# Antibody Fv substitutions against ribosomal protein eL31

## The covered surface

The starting antibody Fv covered a largely helical, charge-rich face of large ribosomal subunit protein eL31 from TACK group archaea, along with neighboring strands and loops. All structures and binding outcomes described here were computed, and none was measured in an experiment.

Target: MSESEAIPERVYVIPLRKAYYVPRKKRANKAVRIIREFVQRHLHVSEVKIGSRLNEYVWSRNCEKPPRKVKVVVRKLDEETAEVDLASE

Starting design: VH: QVQLVQSGAEVKKPGSSVKVSCKASGGSISDFTVSWVRQAPGQGLEWMGWIFHLIDTENYAQKFQGRVIITADESSNTAYMELNSLKSEDTAVYYCAKEAREYYGSIRTPLGGAFDIWGQGTMVTVSS VL: DIVLTQTPLSLPVSLGDQASISCRSSQSLLSSNGYSYFHWYLQKPGQSPKLLIYKVSNRASGVPDRFSGSGSGTDFTLKISRVEAEDLGVYFCSQEDSKNIWTFGAGTKLELK

Here is the predicted structure of the unmutated complex.
């Protein structure tokens, strides 16, 4: 099944449980890395811009307790750049 | 430089299962996408699925959905492909392959699904 | 799934010839930003495939400049300007679609006349 490569937005649920495989003080940073790598892999982009709502969500809880998963909307801005932010509820 | 070394050849009976291993060196198996690709004798390449352990994600070709399980074990630095309910048409060489990455400054970027490092292949023969 | 059709399936050559291999996709591989996730591999006899060209026209590390890739949309071409003995083998095109599904062409065997 092949659809247009140019779908402007996509919704993903990104699992973040492997952020808990690192020491507590590094978990929020690991969660951000997982999000970036997920988007890079799925959209083939080199640069991922983390939106302010997503960043606040990951960090607003203790940096030691990131969420176990996150629902995001992802938009490809150009051939090497994507933007990812929290999906609206 | 990452290297991928696969387990040895196997002979299996129809209806059984096979589990092929793919051990990485020179890098962590969790840090890149590993795909499994097979090649029946005298035929072309057929993609089966991929795993990216870091992001806890697997994807499978529809043809193999329900018969293939792709896993990775970070402690042994090894990926696995298990194919169940084997048939004679599953006779093939099975390859693991790594998605290419390139540094762009300090950022590690995928090369759009290209496979730059391949294991040596594992012959699986299914015969009665 | 996107079907990739390679032509020819067999390409007999003499050493020093130019060679040209075509790959056509059943659907456009052109994204809105102009990229196609389309690649070429060479499989020499008894060996694993090796990446030659990624994203249509980029040579992989260590690939000689006699190899070039071109094309867009549905039509893609691999050219070898001067075939050497080490270039003999089977060439595969491949693509990854927007759902992260790969397909391969059936292969083109480059062989001596």
């Amino acid at each position: 099944m092949s659809e247009s490569e140019a779908i402007p937005e996509r919704v993903y649920v990104i699992p973040l449980r492997k952020a808990y495989y690192v020491p507590r003080k590094k978990r929020a940073n690991k969660a951000v890395r997982i999000i970036r790598e997920f988007v890079q892999r799925h959209l083939h982009v080199s640069e991922v811009k983390i939106g302010s709502r997503l960043n606040e969500y990951v960090w607003s809880r203790n940096c030691e307790k990131p969420p176990r998963k996150v629902k995001v909307v992802v938009r490809k801005l150009d051939e090497e750049t994507a933007e990812v932010d929290l999906a609206s509820e | 430089q990452v290297q991928l070394v696969q387990s040895g050849a196997e002979v299996k009976k129809p209806g059984s299962s096979v589990k092929v291993s793919c051990k990485a060196s020179g890098g962590s198996i969790s840090d890149f996408t590993v795909s499994w690709v097979r090649q029946a004798p005298g035929q072309g390449l057929e993609w089966m699925g991929w795993i990216f352990h870091l992001i806890d994600t697997e994807n499978y070709a529809q043809k193999f959905q329900g018969r293939v399980i792709i896993t990775a074990d970070e402690s042994s630095n090894t990926a696995y492909m298990e194919l169940n309910s084997l048939k004679s048409e599953d006779t093939a060489v099975y390859y693991c392959a790594k998605e290419a990455r390139e540094y762009y400054g300090s950022i590690r970027t995928p090369l759009g699904g290209a496979f730059d490092i391949w294991g040596q292949g594992t012959m699986v023969t299914v015969s009665s | 799934d996107i079907v990739l059709t390679q032509t020819p399936l067999s390409l007999p050559v003499s050493l020093g010839d130019q060679a040209s291999i075509s790959c056509r996709s059943s659907q456009s591989l052109l994204s809105s930003n102009g990229y196609s996730y389309f690649h070429w591999y060479l499989q020499k006899p008894g060996q694993s495939p090796k990446l030659l060209i990624y994203k249509v026209s980029n040579r992989a590390s260590g690939v000689p400049d006699r190899f070039s890739g071109s094309g867009s949309g549905t039509d893609f071409t691999l050219k070898i300007s001067r075939v050497e003995a080490e270039d003999l083998g089977v060439y595969f095109c491949s693509q990854e679609d927007s759902k992260n599904i790969w397909t391969f062409g059936a292969g083109t065997k480059l062989e001596l006349k």

Numbering is sequential along each chain. Binder residues carry the label VH or VL, and residues without a chain label belong to the target.

CDR-H2 of the binder lay across helical residues Arg17, Lys18, Ile34, Glu37 and Phe38. Both chains met at Arg41, and VL continued over His42, His44 and strand residues Arg10 and Lys76. Each trial was built on the current lead, the best design up to that point, and compared with it.

## Arg41 and the surrounding loops

Trial 1 combined VH E99V with VL L29P/L30N/D97F. VH Glu99 had formed a salt bridge with Arg41, while the three VL residues had no steady target contact. The variant was far inferior by the score and had no reliable pose. Removing a carboxylate beside Arg41 was a plausible cause, although proline or the other substitutions could also have distorted the VL loops.

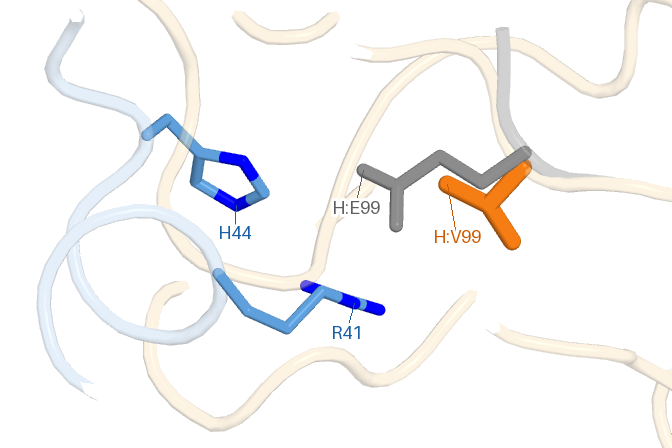
VH E99V overlaid on the earlier pose near Arg41 and His44, with the old side chain gray, the new one orange and target residues blue. Dashes in these pictures mark polar contacts in a single prediction; the discussion ignores those that don't recur across predictions.

Trial 2 tested VL S31Y, at a CDR-L1 serine that made no lasting contact with the target. It underperformed in silico, and its binding geometry was uncertain. The contacts did not explain the loss.

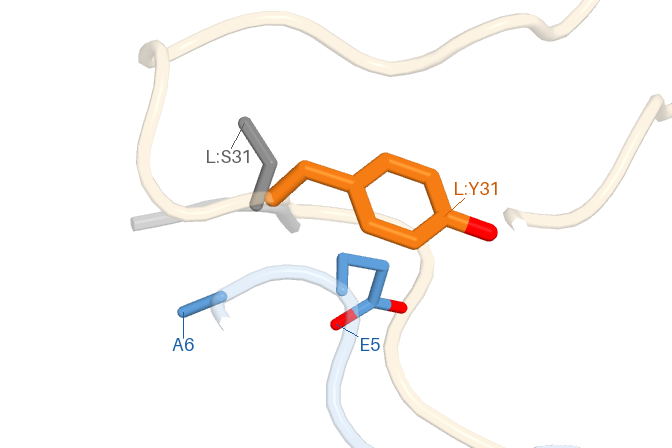
VL S31Y overlaid on the earlier pose, with Glu5 and Ala6.

In trial 3, VH L54K replaced a leucine that rested against Ile34 and Glu37. The result was inferior by the score. The lysine formed a salt bridge with Glu37 but left Ile34, the pose shifted, and VH Asp31 lost its salt bridge with Arg33. A new ion pair apparently did not make up for the lost hydrophobic packing.

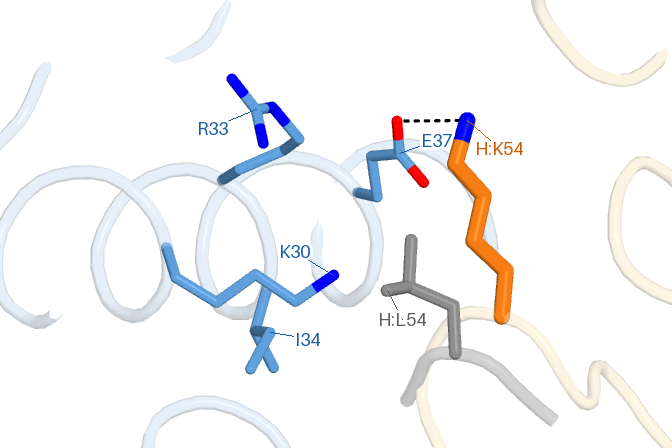
VH L54K with Lys30, Arg33, Ile34 and Glu37.

Trial 4 paired VH T33Y with VL S98K. VH Thr33 had packed against Arg41 and hydrogen-bonded to it, and VL Ser98 had a backbone hydrogen bond with Arg10. The pair underperformed by a wide margin in silico, with no dependable pose. A tyrosine may have been too large for the space beside Arg41, but its effect was not separated from that of the lysine.

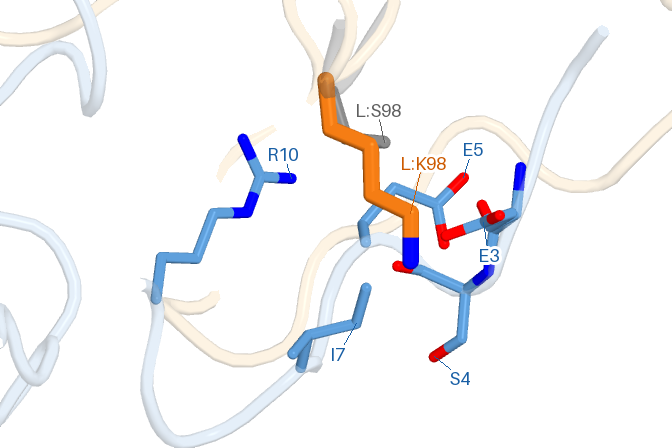
VL S98K overlaid on the earlier pose, with Glu3, Ser4, Glu5, Ile7 and Arg10.

Trial 5 introduced VH P110T/G112Q and VL L29N/S98K. Apart from the VL Ser98 bond to Arg10, the old residues offered only a marginal contact between VH Gly112 and His44. The variant was about level with the current lead by the score and was not retained. In a shifted pose, VL Lys98 made a backbone hydrogen bond with His44 and VH Thr110 grazed Ser46. VH Arg101 gained a hydrogen bond to Gln40 but approached the like-charged Arg41, so gains and losses may have cancelled. Tolerance of the lysine here cast more suspicion on the tyrosine in trial 4.

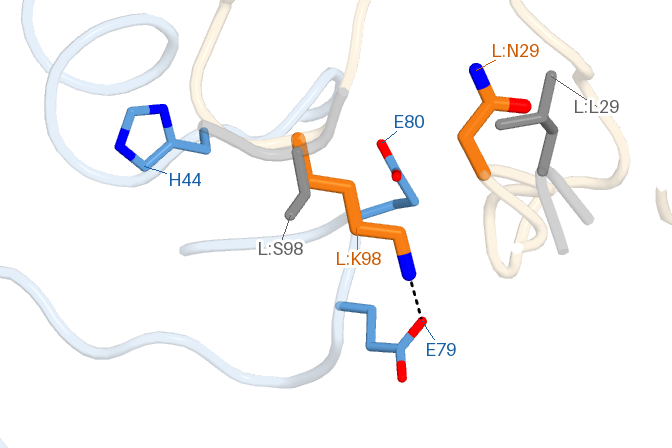
VL S98K/L29N with His44, Glu79 and Glu80, the old binder overlaid on the new pose.

## CDR-H2 and the helical face

Trial 6 joined VH L54D to VL Q27V/S31N/K55H. Of the four original residues, only VH Leu54 had steady contacts, with Ile34 and Glu37. The design was far inferior by the score and could not be placed reliably. Aspartate would have removed nonpolar surface and put a negative charge near Glu37, though the VL substitutions may have contributed.

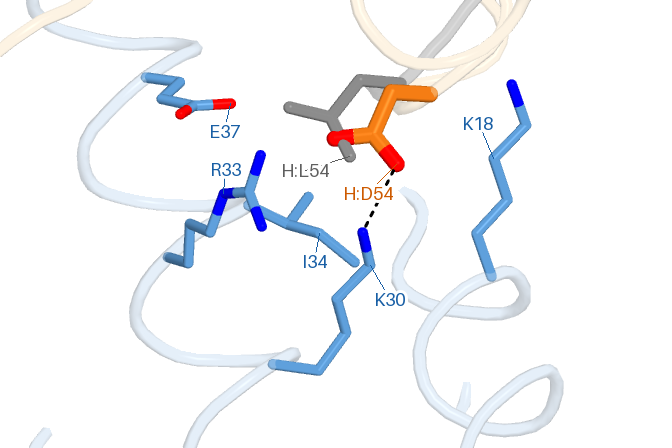
VH L54D with Lys18, Lys30, Arg33, Ile34 and Glu37.

Trial 7 combined VH L54K with VL Y37S, replacing the same leucine and a tyrosine that packed on His44 and hydrogen-bonded to Lys76. It underperformed severely in silico and yielded no trustworthy pose. The loss exceeded that from the lysine alone, suggesting that a small polar serine at VL 37 added a cost in this background.

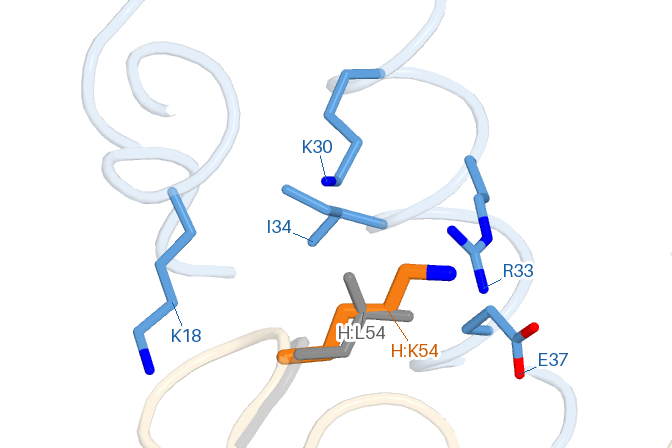
VH L54K overlaid on the earlier pose, with Lys18, Lys30, Arg33, Ile34 and Glu37.

Trial 8 made the single substitution VH H53W. The histidine had packed against Lys18 and hydrogen-bonded to it through both backbone and side chain. The variant was far superior by the score and became the current lead. Tryptophan kept the backbone bond and the Lys18 packing, and also reached Tyr21. Its broader ring probably covered enough nonpolar surface in this design to outweigh the lost side-chain bond.

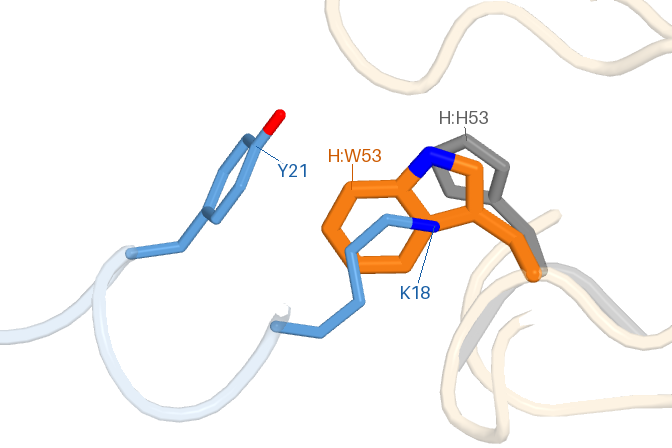
VH H53W with Lys18 and Tyr21.

In trial 9, VH L54A and VL Y37R replaced the leucine on Ile34 and Glu37 and the tyrosine on His44 and Lys76. The combination underperformed in silico. Alanine only brushed the target, while arginine kept the His44 packing but brought positive charge close to Lys76. Salt bridges from VH Asp31 to Arg33 and from VH Arg101 to Glu37 also disappeared. Poorer packing, repulsion or both could have been responsible.

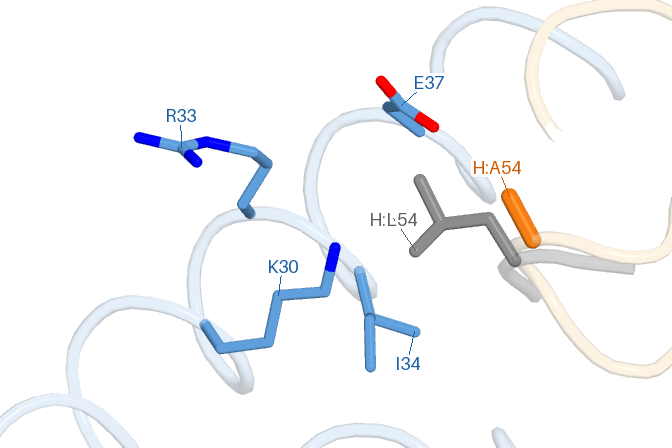
VH L54A with Lys30, Arg33, Ile34 and Glu37.

Trial 10 tested VH L54F/T109R, changing that leucine again along with a CDR-H3 threonine that lay against Ser46. The pair outperformed the current lead in silico and was carried forward. Phenylalanine spread across Lys30, Arg33, Ile34 and Glu37, where the aliphatic stems of the charged residues could support a ring. Arginine kept the Ser46 contact and formed salt bridges with Glu79 and Glu80. Both suited their surroundings, and neither could be credited alone. The gain came despite losing the VH Asp31 bridge to Arg33 and the packing of VL Asn33 on Glu79.

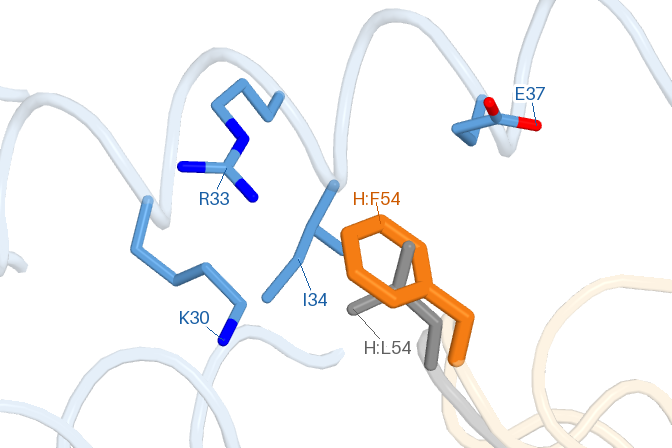
VH L54F with Lys30, Arg33, Ile34 and Glu37.

Trial 11 introduced VH F52Y/I107G. VH Phe52 had packed on Arg41, and VH Ile107 had made only slight contact with Ser46. Performance in silico was essentially unchanged, and the current lead stayed. Tyrosine preserved the Arg41 packing and added a hydrogen bond to Glu37, while glycine remained marginal at Ser46. Retaining the ring probably preserved the useful contact, and the extra bond brought no net advantage in this pairing.

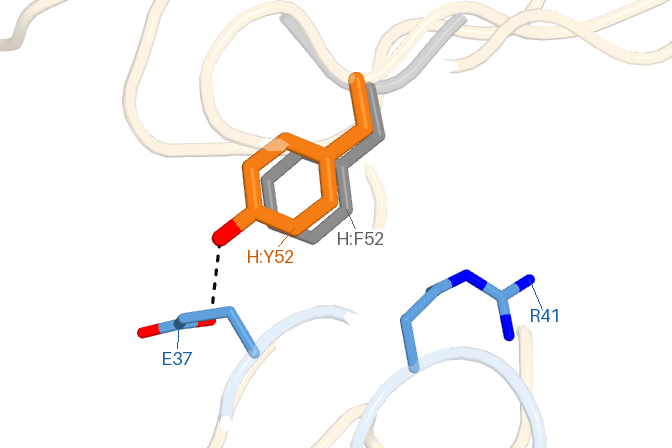
VH F52Y with Glu37 and Arg41.

## The His42 and His44 region

Trial 12 paired VH P110Y with VL N100Y. The proline had rested on His44, and the asparagine had packed on His42 and hydrogen-bonded to its backbone. By the score, the variant was far inferior. Yet VH Tyr110 bonded to Glu37 and packed on Gln40 and Arg41, and VL Tyr100 kept the His42 contacts while bonding to Arg10 and Tyr12. VH Arg109 lost its bridge to Glu79, and VL Trp102 left Arg41. The contacts did not account for so large a decline, although two bulky rings may have strained the loops.

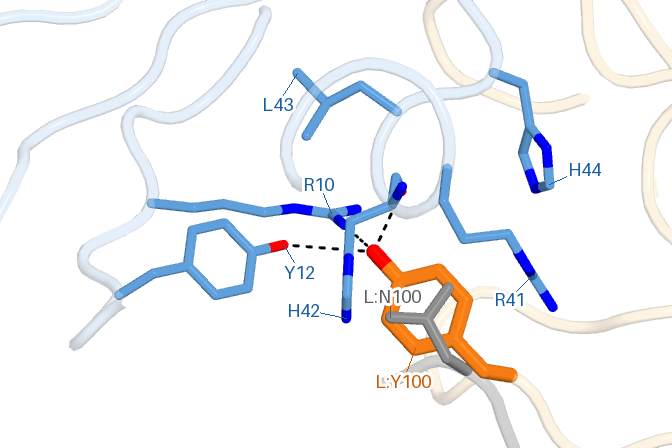
VL N100Y with Arg10, Tyr12, Arg41, His42, Leu43 and His44.

Trial 13 combined VH E99Q/P110L with VL N33R/Y35M. VH Glu99 had bridged to Arg41, VH Pro110 had packed on His44, and both VL residues had contacted Lys76. The design underperformed heavily in silico, and no reliable pose emerged. As in trial 1, the charge facing Arg41 had been removed, but an arginine near Lys76 and the loss of an aromatic ring were other possible causes.

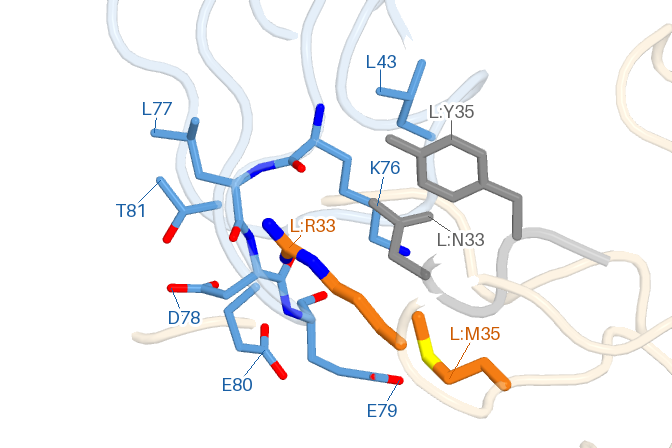
VL N33R/Y35M overlaid on the earlier pose, with Leu43, Lys76 and the stretch from Leu77 to Thr81.

## The Lys18 and Arg41 contacts

In trial 14, VH W53H and VL W102T replaced two tryptophans, the first lying on Lys18 and Tyr21 and the second on Arg41. The variant roughly matched the current lead by the score and was not adopted. Histidine recovered its side-chain bond to Lys18, and threonine made no steady contact. VH Trp50 now packed on Arg41, and VH Phe52 on Glu37. This rearrangement may have offset the lost contacts, which suggested that the value of VH Trp53 depended on the rest of the binder.

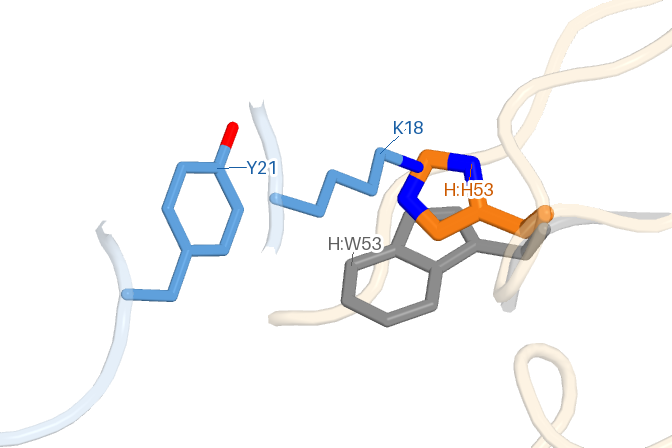
VH W53H with Lys18 and Tyr21.

Trial 15 tested VH S28T, at a serine with no steady target contact. It was inferior by the score. The threonine also stayed clear of the target, but VH Asp56 lost packing on Arg17, and VH Arg109 lost its Glu79 bridge and its packing on Glu80. Any effect was presumably indirect, with no evident mechanism.

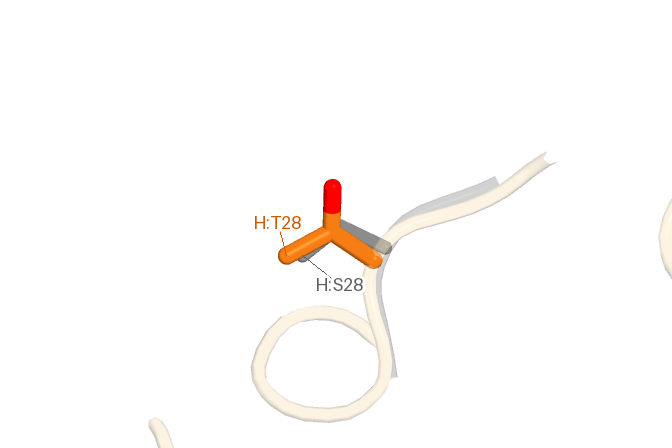
VH S28T, with no target residue close enough to be drawn.

Trial 16 brought together VH T33S/W53H and VL Y37V/W102T. VH Thr33 had hydrogen-bonded to Arg41, VL Tyr37 had contacted His44 and Lys76, and the tryptophans had sat as before. The design outperformed the current lead in silico and replaced it. Serine both bonded to and packed on Arg41, histidine made two hydrogen bonds with Lys18, valine only grazed His44, and threonine had no steady contact. VH Trp50 gained packing on Arg41, VH Pro110 on Gln40 and VL Tyr35 on Leu43, while VH Arg109 lost its Glu79 bridge. Since the two tryptophan substitutions together had been neutral, the gain probably involved the serine, the valine or both. Smaller side chains may have let their neighbors settle closer to the target.

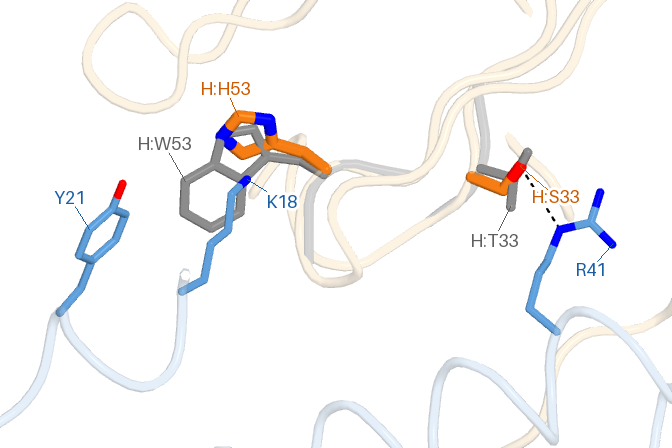
VH W53H/T33S with Lys18, Tyr21 and Arg41.

Trial 17 made the substitution VH S33R, replacing the serine that bonded to and packed on Arg41. The variant was far inferior by the score and lacked a credible pose. A long, positive side chain probably crowded and repelled Arg41, consistent with the suspected lack of room for tyrosine at this position.

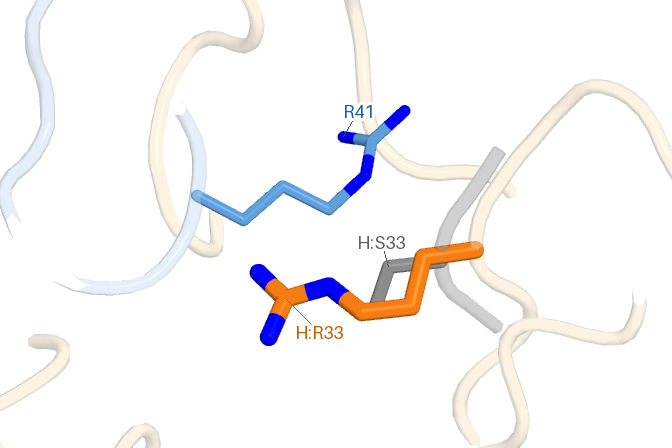
VH S33R with Arg41.

Trial 18 tested VH W50V/H53I/F54Y/I107V. In that order, the old residues had packed on Arg41, bonded to Lys18, covered the patch around Ile34 and touched Ser46. The combination underperformed sharply in silico, and its pose was unresolved. Losing the ring beside Arg41 and the side-chain bond to Lys18 could have destabilized the interface, but no substitution was isolated.

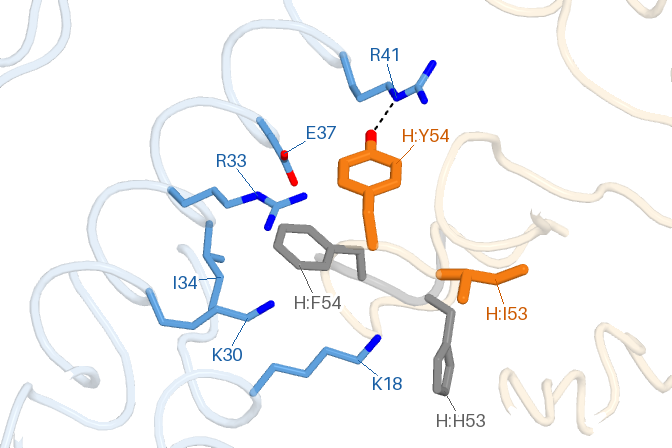
VH F54Y/H53I with Lys18, Lys30, Arg33, Ile34, Glu37 and Arg41.

## The whole interface

The best design came from trial 16. It was far superior to the start by the score and had a confidently predicted interface. It carried VH T33S/L54F/T109R and VL Y37V/W102T, with VH 53 back at its original histidine.

Final design: VH: QVQLVQSGAEVKKPGSSVKVSCKASGGSISDFSVSWVRQAPGQGLEWMGWIFHFIDTENYAQKFQGRVIITADESSNTAYMELNSLKSEDTAVYYCAKEAREYYGSIRRPLGGAFDIWGQGTMVTVSS VL: DIVLTQTPLSLPVSLGDQASISCRSSQSLLSSNGYSVFHWYLQKPGQSPKLLIYKVSNRASGVPDRFSGSGSGTDFTLKISRVEAEDLGVYFCSQEDSKNITTFGAGTKLELK

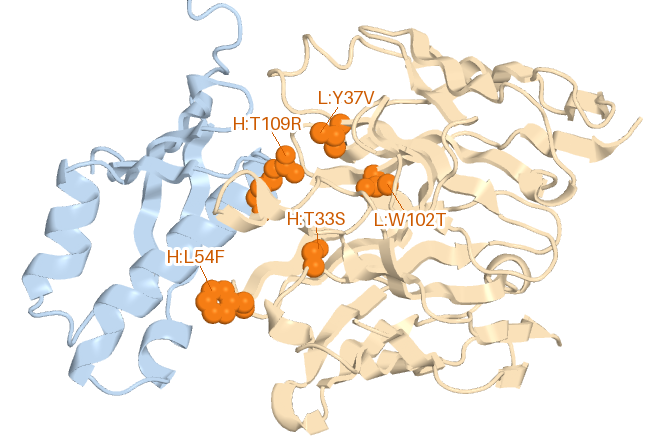
The final complex, with the target pale blue, the binder pale orange and side chains that differ from the start as orange spheres.

The predictions favored enclosing Arg41 with acidic and aromatic side chains. VH Glu99 and VL Glu96 supplied salt bridges, VH Trp50 and VH Phe52 supplied rings, and a small hydroxyl residue at VH 33 added a hydrogen bond. On the neighboring helical surface, they favored a large hydrophobic residue at VH 54 over Ile34, with VH Ile55 against Phe38. Lys18 accepted histidine or tryptophan at VH 53, depending on the background.

Around this center, the modelled interface matched charges: VH Asp56 with Arg17, VH Arg101 with Glu37, and VH Arg109 and VL Lys55 with Glu80. VL Tyr35, VL Ser98 and VL Asn100 covered Arg10 and the stretch from His42 to His44.

The predictions argued most directly against arginine at VH 33 and lysine at VH 54. Less certainly, because the substitutions came in groups, they disfavored tyrosine at VH 33, alanine or aspartate at VH 54, a neutral residue at VH 99 and positive charge beside Lys76. Extra hydrogen bonds or salt bridges did not by themselves ensure better predicted binding.